User: The target is an RNA polymerase sigma-70 region 4 domain-containing protein.

Target sequence: MKNTYQLELNKIENKLVVGSAKLLSKVAEAVNDLQNKKPSTKEKQNLLEEIKVGLKAYQELEVLKLHFKGVPNKTIAIDFGLSEARISQLLKKTKAEWLK

Starting antibody Fv: VH: QVQLQESGGGLVNLGGSMTLSCVASGFTFSKYAMSWVRQTPEKTLELVAAISDDGSETYYPDTLKGRVTISRDNAKKTLYLQMSSLNFEDTALYYCARAKLFSYLVAYWGQGTTVTVSS VL: DIELTQSPPSLPVSLGDQVSISCRSSQSLQDKYGFRYLHWYLQKPGQSPKLVIYKIVLRDSGVPDRFSGSGSGTDFTLKISRVAAEDLGLYFCSQTLDLLQTFGSGTKLEIK

Folding the sequences together gives this model.
């Protein structure tokens, strides 16, 4: 029982670490394109939106990672400049998306 | 300029084995994920294998697992594909391919090396 | 398994024509964050494939602006506003939603 529970926690943490790395790679790809591909005005807007969405999703996943490490919501809220209520909302959303 | 030079193709007997090589130049090889993609005589494109920039992660289609191995030597700027238990469906033009930076999206293709499986 | 269906399989054209090539996916190629995973390649006769459009709408470096990509969800289009001789060849759509990239069946753009 204890080993099974710890294996499930390790799988969750690995999934979140892998997911964060993938989101950051998407952001890095878009930033590289902005710097090196000479995009048109329309293409720039697409790349900027991709960066904004990716950073938001990355932040939400980082909040979830801290939660699983046992960091209190108040501390997470201070570190991210958000309310505790907003952290609670993000955790509910992000758990539903990542921990089905 | 980016160059990918494949070699090691040729005629192989049914059930045989072969190793393909790809020498890269004109870019920082160790920063890019790499892939092997094959094109059948019917012109169908199929990913054969992909490998991360540092070689720590490899990916294969389920239909090829167990008989195909991708590897890389970043010091020699060389990508490898080992193939075994070859059958007629493995007859194809095999491309070495470089992904876009920070992804596995194939973005640059070599000229290819032909593998022909015969009886 | 994500299936990519291209139409038409062959597209006879005259130089200067405006043409559209269609690609349909069995699944959405935009994830829950809106990231896009549909790409287009051109293989000119006797040459290796080259990336033309990625993430539905972005032209790769050196691709002329007569090429444009559009679509969302499961339906995607590559448009060429004035077909030139160098645009002839085999067009593939491709997806990277699954880590293992796959390719569509192809559309051959050729002279009537």
């Amino acid at each position: 029982m204890k080993n099974t529970y710890q294996l499930e926690l390790n799988k969750i943490e690995n999934k979140l670490v892998v997911g964060s790395a993938k989101l950051l790679s998407k952001v890095a790809e878009a930033v590289n394109d902005l710097q090196n591909k000479k995009p048109s005005t329309k293409e720039k807007q697409n790349l900027l939106e991709e960066i904004k969405v990716g950073l938001k999703a990355y932040q939400e996943l980082e909040v979830l990672k801290l939660h699983f490490k046992g960091v209190p919501n108040k501390t997470i809220a201070i570190d991210f400049g958000l309310s505790e209520a907003r952290i609670s909302q993000l955790l509910k959303k992000t758990k539903a998306e990542w921990l089905k | 300029q980016v160059q990918l030079q494949e070699s090691g193709g040729g005629l192989v007997n049914l059930g045989g084995s072969m190793t393909l090589s790809c020498v890269a130049s004109g870019f920082t090889f160790s920063k890019y994920a790499m892939s092997w993609v094959r094109q059948t005589p019917e012109k169908t494109l199929e990913l054969v294998a992909a490998i991360s920039d540092d070689g720590s992660e490899t990916y294969y289609p389920d239909t090829l697992k167990g008989r195909v191995t991708i590897s890389r030597d970043n010091a020699k700027k060389t990508l490898y594909l080992q193939m075994s238990s070859l059958n007629f469906e493995d007859t194809a033009l095999y491309y070495c391919a470089r992904a876009k930076l920070f992804s596995y999206l194939v973005a640059y293709w070599g000229q290819g090396t032909t593998v022909t499986v015969s009886s | 398994d994500i299936e990519l269906t291209q139409s038409p399989p062959s597209l006879p054209v005259s130089l200067g024509d405006q043409v559209s090539i269609s690609c349909r996916s069995s699944q959405s190629l935009q994830d829950k964050y809106g990231f896009r995973y549909l790409h287009w390649y051109l293989q000119k006769p006797g040459q290796s494939p080259k990336l033309v459009i990625y993430k539905i709408v972005l032209r790769d470096s050196g691709v002329p602006d007569r090429f444009s990509g559009s679509g969302s969800g499961t339906d995607f289009t590559l448009k060429i506003s004035r077909v030139a001789a160098e645009d002839l060849g085999l067009y593939f759509c491709s997806q990277t939603l699954d880590l293992l990239q796959t390719f569509g069946s192809g559309t051959k753009l050729e002279i009537k």

Advisor: All structures and outcomes here are model predictions, and none has been tested experimentally.

User: I number each chain sequentially, marking heavy and light residues H: and L: and leaving target residues unprefixed. In CDR-L1, L:K32 hydrogen-bonds to the backbone of E97. Would skipping L:K32Y mean missing a better binder?

Advisor: Yes, predicted binding improves, so this design becomes the template. The tyrosine lies against K93 and E97, and nearby L:F35 picks up L23 and V53. A ring probably suits the aliphatic stems of those charged helix residues, and it removes a positive charge near K93.

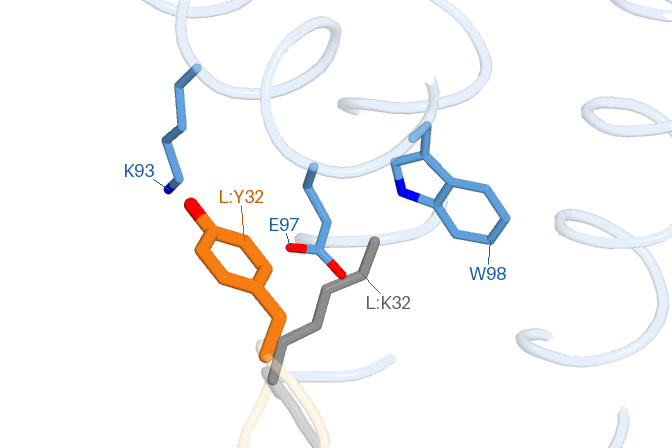
L:K32Y beside K93, E97 and W98, with the old side chain gray, the new one orange and target residues blue. Here and below, any dashes link polar atoms that lie close in one sampled model; the text goes by what most predictions agree on, which may be fewer bonds.

User: H:L101 in CDR-H3 grazes E29 and N32, while L:R36 in CDR-L1 forms a salt bridge with E50. Which direction does binding move with H:L101Y/L:R36L?

Advisor: Sharply downward, in the prediction. The tyrosine still only grazes the target, the leucine finds no lasting contact, and H:F102 loses N32. Removing a positive charge near E50 may hurt, but the two changes cannot be separated.

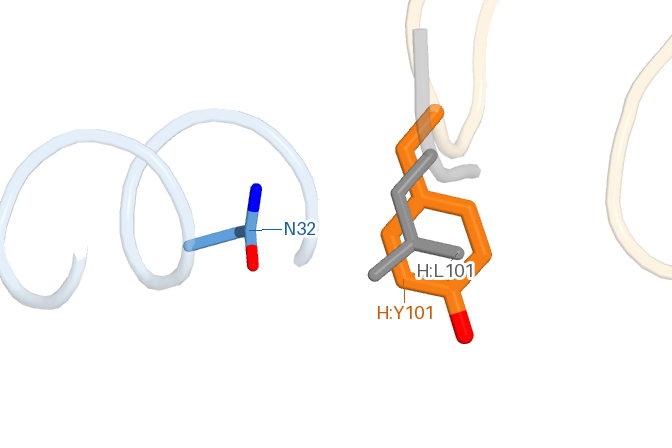
H:L101Y, shown with N32.

User: H:F102 rests on A28, E29 and N32. Compared with the template, does H:F102S improve binding?

Advisor: No, predicted binding declines steeply. Serine only brushes S25 and E29, and H:K100 stops packing against E29. The small A28 likely leaves a shallow hollow on the helix that a ring covers and serine cannot.

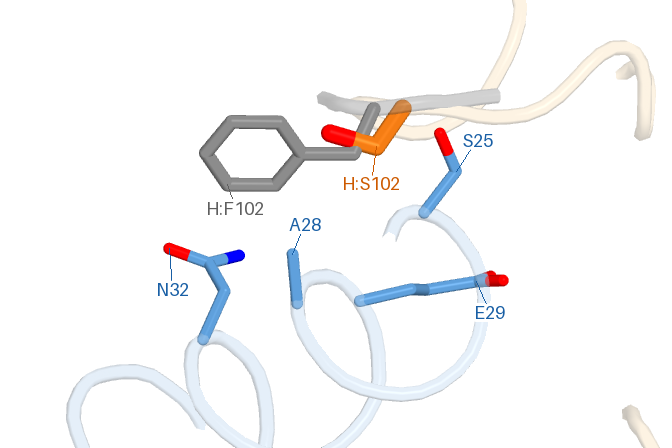
H:F102S near S25, A28, E29 and N32.

User: L:Y32 lies against K93 and E97. How does L:Y32R look for binding?

Advisor: Poor; modelled binding deteriorates. Arginine forms a salt bridge with E97 but gives up K93, and L:Y33 no longer packs on W98. An exposed charge pair seems to be worth less here than the ring's packing.

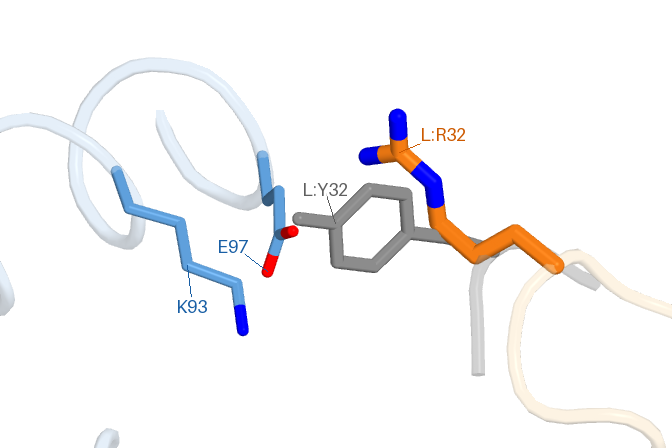
L:Y32R beside K93 and E97.

User: L:L58 in CDR-L2 touches E43 and L47. Is L:L58Y likely to reinforce the interaction?

Advisor: Yes, it is likely reinforced, and this becomes the template. Tyrosine packs along E43, N46, L47 and E50, hydrogen-bonding to E50 and to the backbone of N46 and L47. A ring with a hydroxyl apparently suits this partly greasy, partly polar helix face, even though L:R36 loses its salt bridge.

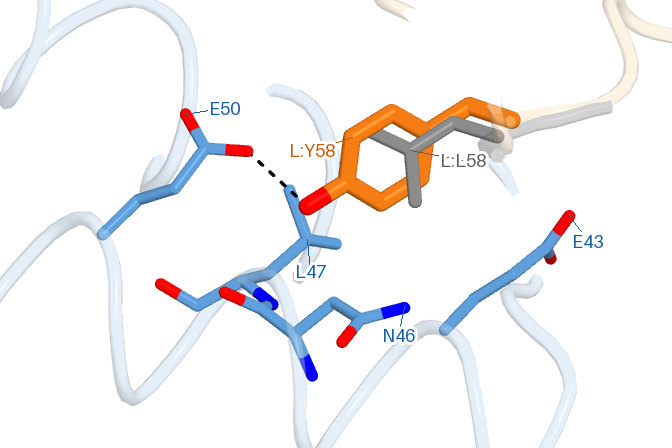
L:L58Y against E43, N46, L47 and E50.

User: H:F102 covers A28, E29 and N32, and L:R36 now just skims N46 and E50. Does H:F102V/L:R36I weaken or strengthen the grip?

Advisor: It weakens the predicted grip greatly. The model cannot place this design with confidence, so its contacts are unknown. Losing the ring is a plausible cause, given the serine result, but L:R36I may contribute.

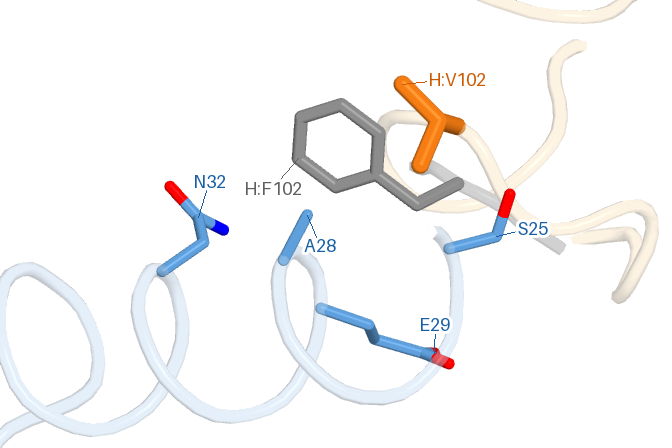
H:F102V, shown with S25, A28, E29 and N32.

User: H:L101 hardly reaches E29 and N32. If I leave out H:L101T, do I miss a better binder?

Advisor: No, it is predicted to bind about the same, so the template stays. Threonine settles against N32, but this position seems too peripheral for that to matter.

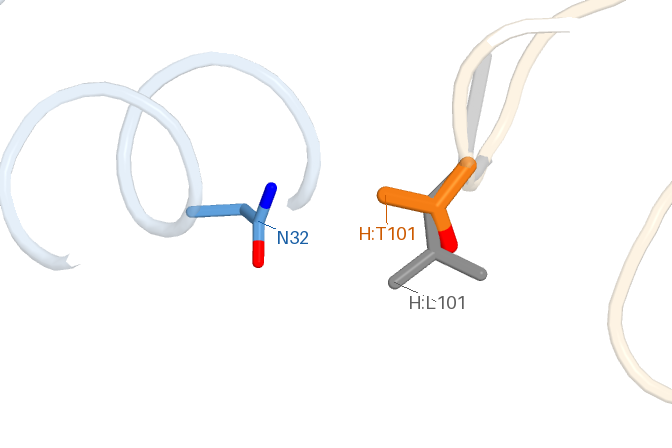
H:L101T beside N32.

User: H:F102 sits on A28, E29 and N32, and L:Y58 packs and hydrogen-bonds from E43 to E50. Which way does binding move with H:F102Y/L:Y58R?

Advisor: Far downward, by prediction. H:Y102 keeps the same contacts. Arginine touches L47 and pairs with E50, but lacks the tyrosine's broad packing and backbone hydrogen bonds. That makes L:Y58R the likelier cause, though this pair doesn't isolate it.

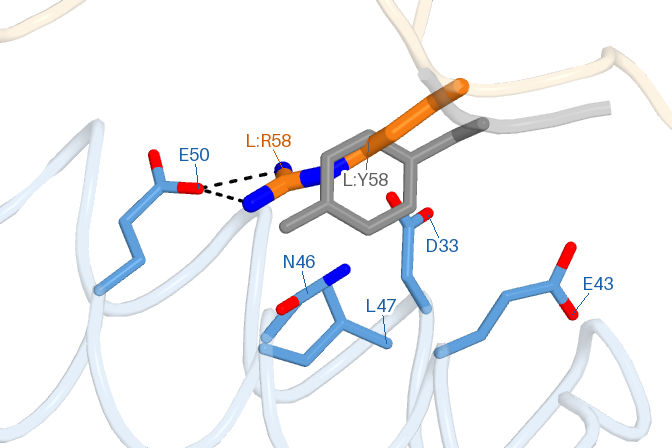
L:Y58R, shown with D33, E43, N46, L47 and E50.

User: H:K100 forms salt bridges with E29 and D33. Does H:K100G bind better than the template?

Advisor: No, computed binding declines. Glycine makes no stable contact, and the bridge from L:K55 to E29 also disappears. The acidic patch probably favors a positive neighbor, and glycine may also loosen the loop.

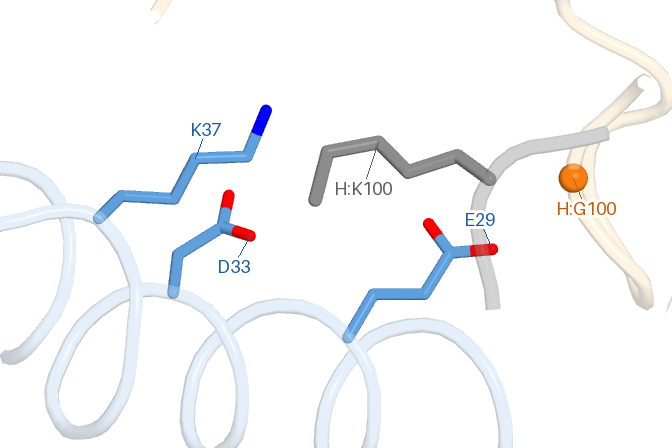
H:K100G near E29, D33 and K37.

User: L:Y32 touches K93 and E97, while L:Y58 spans E43, N46, L47 and E50. How does L:Y32V/L:Y58I look?

Advisor: Very poor; predicted binding falls a long way. Valine keeps only E97, and isoleucine keeps only E43 and L47, with no hydrogen bonds. Both branched side chains seem too short to replace a tyrosine, though each one's share of the loss is unknown.

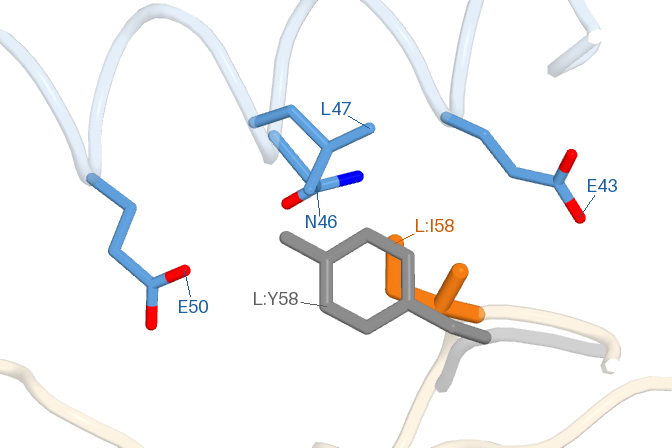
L:Y58I against E43, N46, L47 and E50.

User: L:V57 lightly touches E43 and N46, next to L:Y58 and its contacts from E43 to E50. Is L:V57S/L:Y58I likely to reinforce the interaction?

Advisor: No, it is likely to be badly undermined. Serine gains a hydrogen bond to N46, but isoleucine again reaches only E43 and L47. Both designs containing L:Y58I fall steeply, which points to the missing tyrosine.

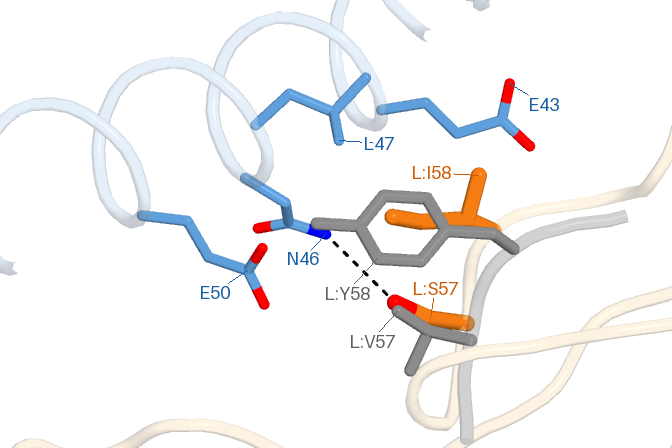
L:V57S and L:Y58I beside E43, N46, L47 and E50.

User: H:F102 lies on A28, E29 and N32, while H:Y104 has no persistent target contact. Does H:F102Y/H:Y104P weaken or strengthen the grip?

Advisor: It strengthens the modelled grip, and both changes enter the template. H:Y102 touches the same residues and the proline stays off the target, so contacts don't explain the gain. Proline might steady CDR-H3 in a favorable shape.

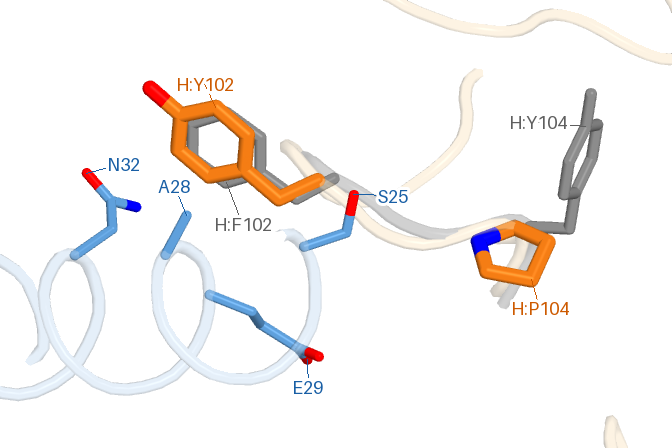
H:F102Y and H:Y104P, shown with S25, A28, E29 and N32.

User: H:S103 just brushes E29. Would passing over H:S103Y cost me a better binder?

Advisor: No, predicted binding declines. Tyrosine packs on E29, while H:K100 loses its bridge to D33 and sits near the like-charged K37. The ring may crowd the loop, though these shifts need not be the cause.

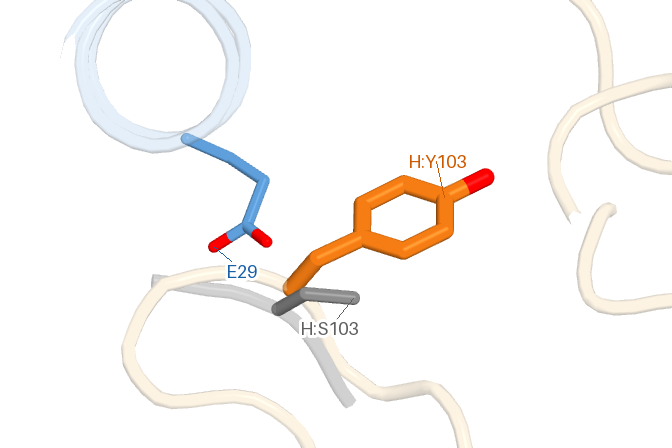
H:S103Y beside E29.

User: H:Y102 covers A28, E29 and N32. Where does binding go with the reversion H:Y102F?

Advisor: Nowhere; the prediction stays flat, and the template keeps tyrosine. Phenylalanine makes the same contacts, so the hydroxyl appears dispensable. This suggests that H:Y104P supplies most of the earlier pair's gain.

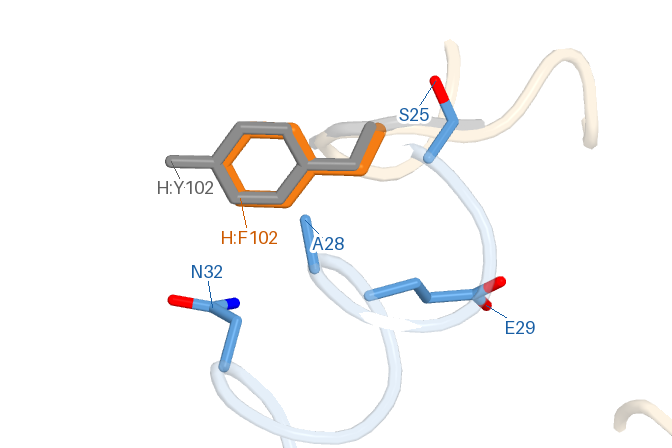
H:Y102F near S25, A28, E29 and N32.

User: L:S61 in CDR-L2 makes only glancing contact with K37. Does L:S61D improve on the template?

Advisor: No, predicted binding is on a par. Aspartate forms a salt bridge with K37, but that loop lysine already pairs with L:D60, so a second partner probably adds little.

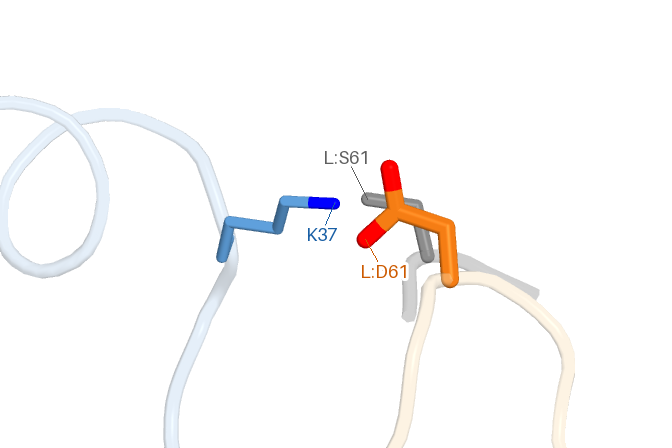
L:S61D beside K37.

User: Back to H:S103 and its light touch on E29: how does H:S103L look?

Advisor: Unremarkable, with computed binding unchanged. Leucine packs on K26 and E29, while H:K100 loses both salt bridges and L:K55 loses its bridge to E29. Gains and losses may cancel. It also shows that a broken H:K100 bridge cannot alone explain the H:S103Y result.

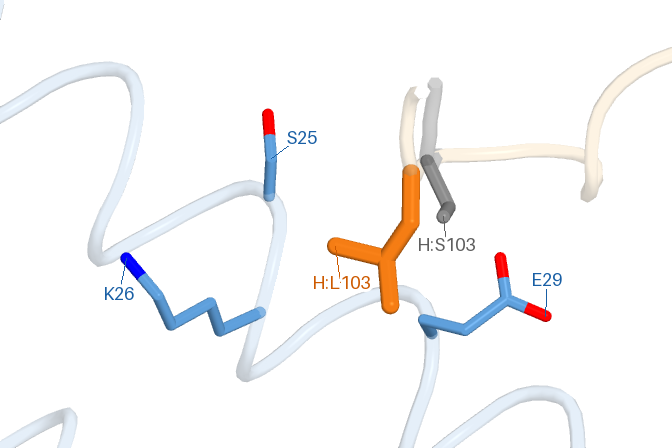
H:S103L near S25, K26 and E29.

User: L:D60 forms a salt bridge with K37. Is L:D60E likely to reinforce the interaction?

Advisor: No, it is likely left as is. Glutamate keeps the bridge, and the flexible lysine presumably accommodates either length.

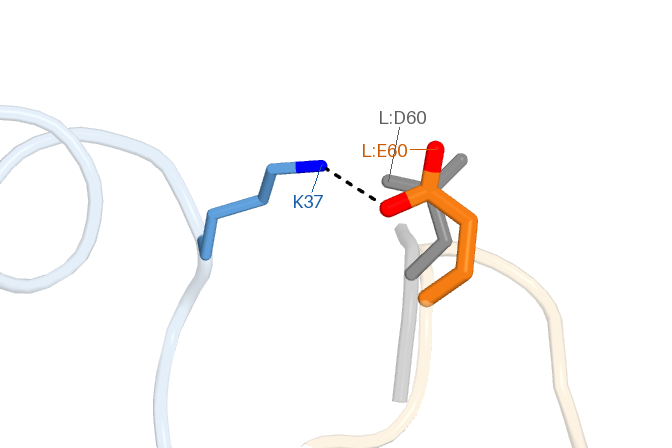
L:D60E beside K37.

User: Which design is best overall?

Advisor: The template carrying L:K32Y/L:L58Y/H:F102Y/H:Y104P. It is predicted to bind far better than the start, with a confidently modelled interface.

Final sequence: VH: QVQLQESGGGLVNLGGSMTLSCVASGFTFSKYAMSWVRQTPEKTLELVAAISDDGSETYYPDTLKGRVTISRDNAKKTLYLQMSSLNFEDTALYYCARAKLYSPLVAYWGQGTTVTVSS VL: DIELTQSPPSLPVSLGDQVSISCRSSQSLQDYYGFRYLHWYLQKPGQSPKLVIYKIVYRDSGVPDRFSGSGSGTDFTLKISRVAAEDLGLYFCSQTLDLLQTFGSGTKLEIK

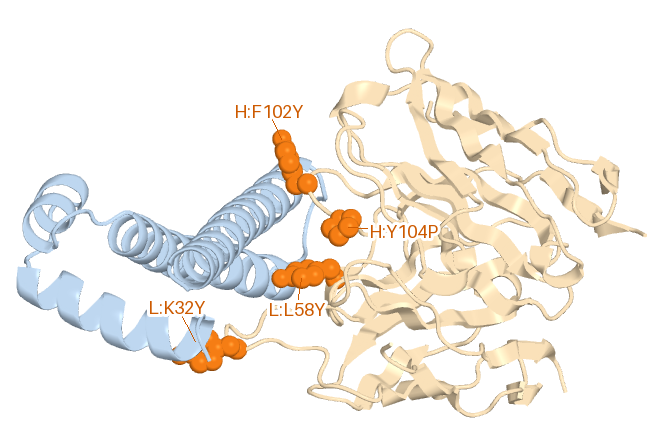
The final complex, with the target pale blue, the binder pale orange and side chains that differ from the start as orange spheres.

User: What does this target want from a binder?

Advisor: The predictions favor aromatic rings laid against its helices: tyrosine at L:58 for packing and hydrogen bonds from E43 to E50, tyrosine at L:32 by E97, and phenylalanine or tyrosine at H:102 over A28, E29 and N32. They also favor lysine at H:100 facing E29 and D33, and apparently proline at H:104. Either acid serves at L:60 opposite K37.

L:Y33, L:F35, L:Y37, L:Y54, L:K55 and L:R59 also line the modelled interface, but their importance is untested. Avoid shrinking the key rings, trading them for arginine, or putting glycine at H:100 or tyrosine at H:103. Be wary of hydrophobic replacements for L:R36, although these appear only in paired changes. Extra contacts at H:101 or L:61 bring no predicted gain.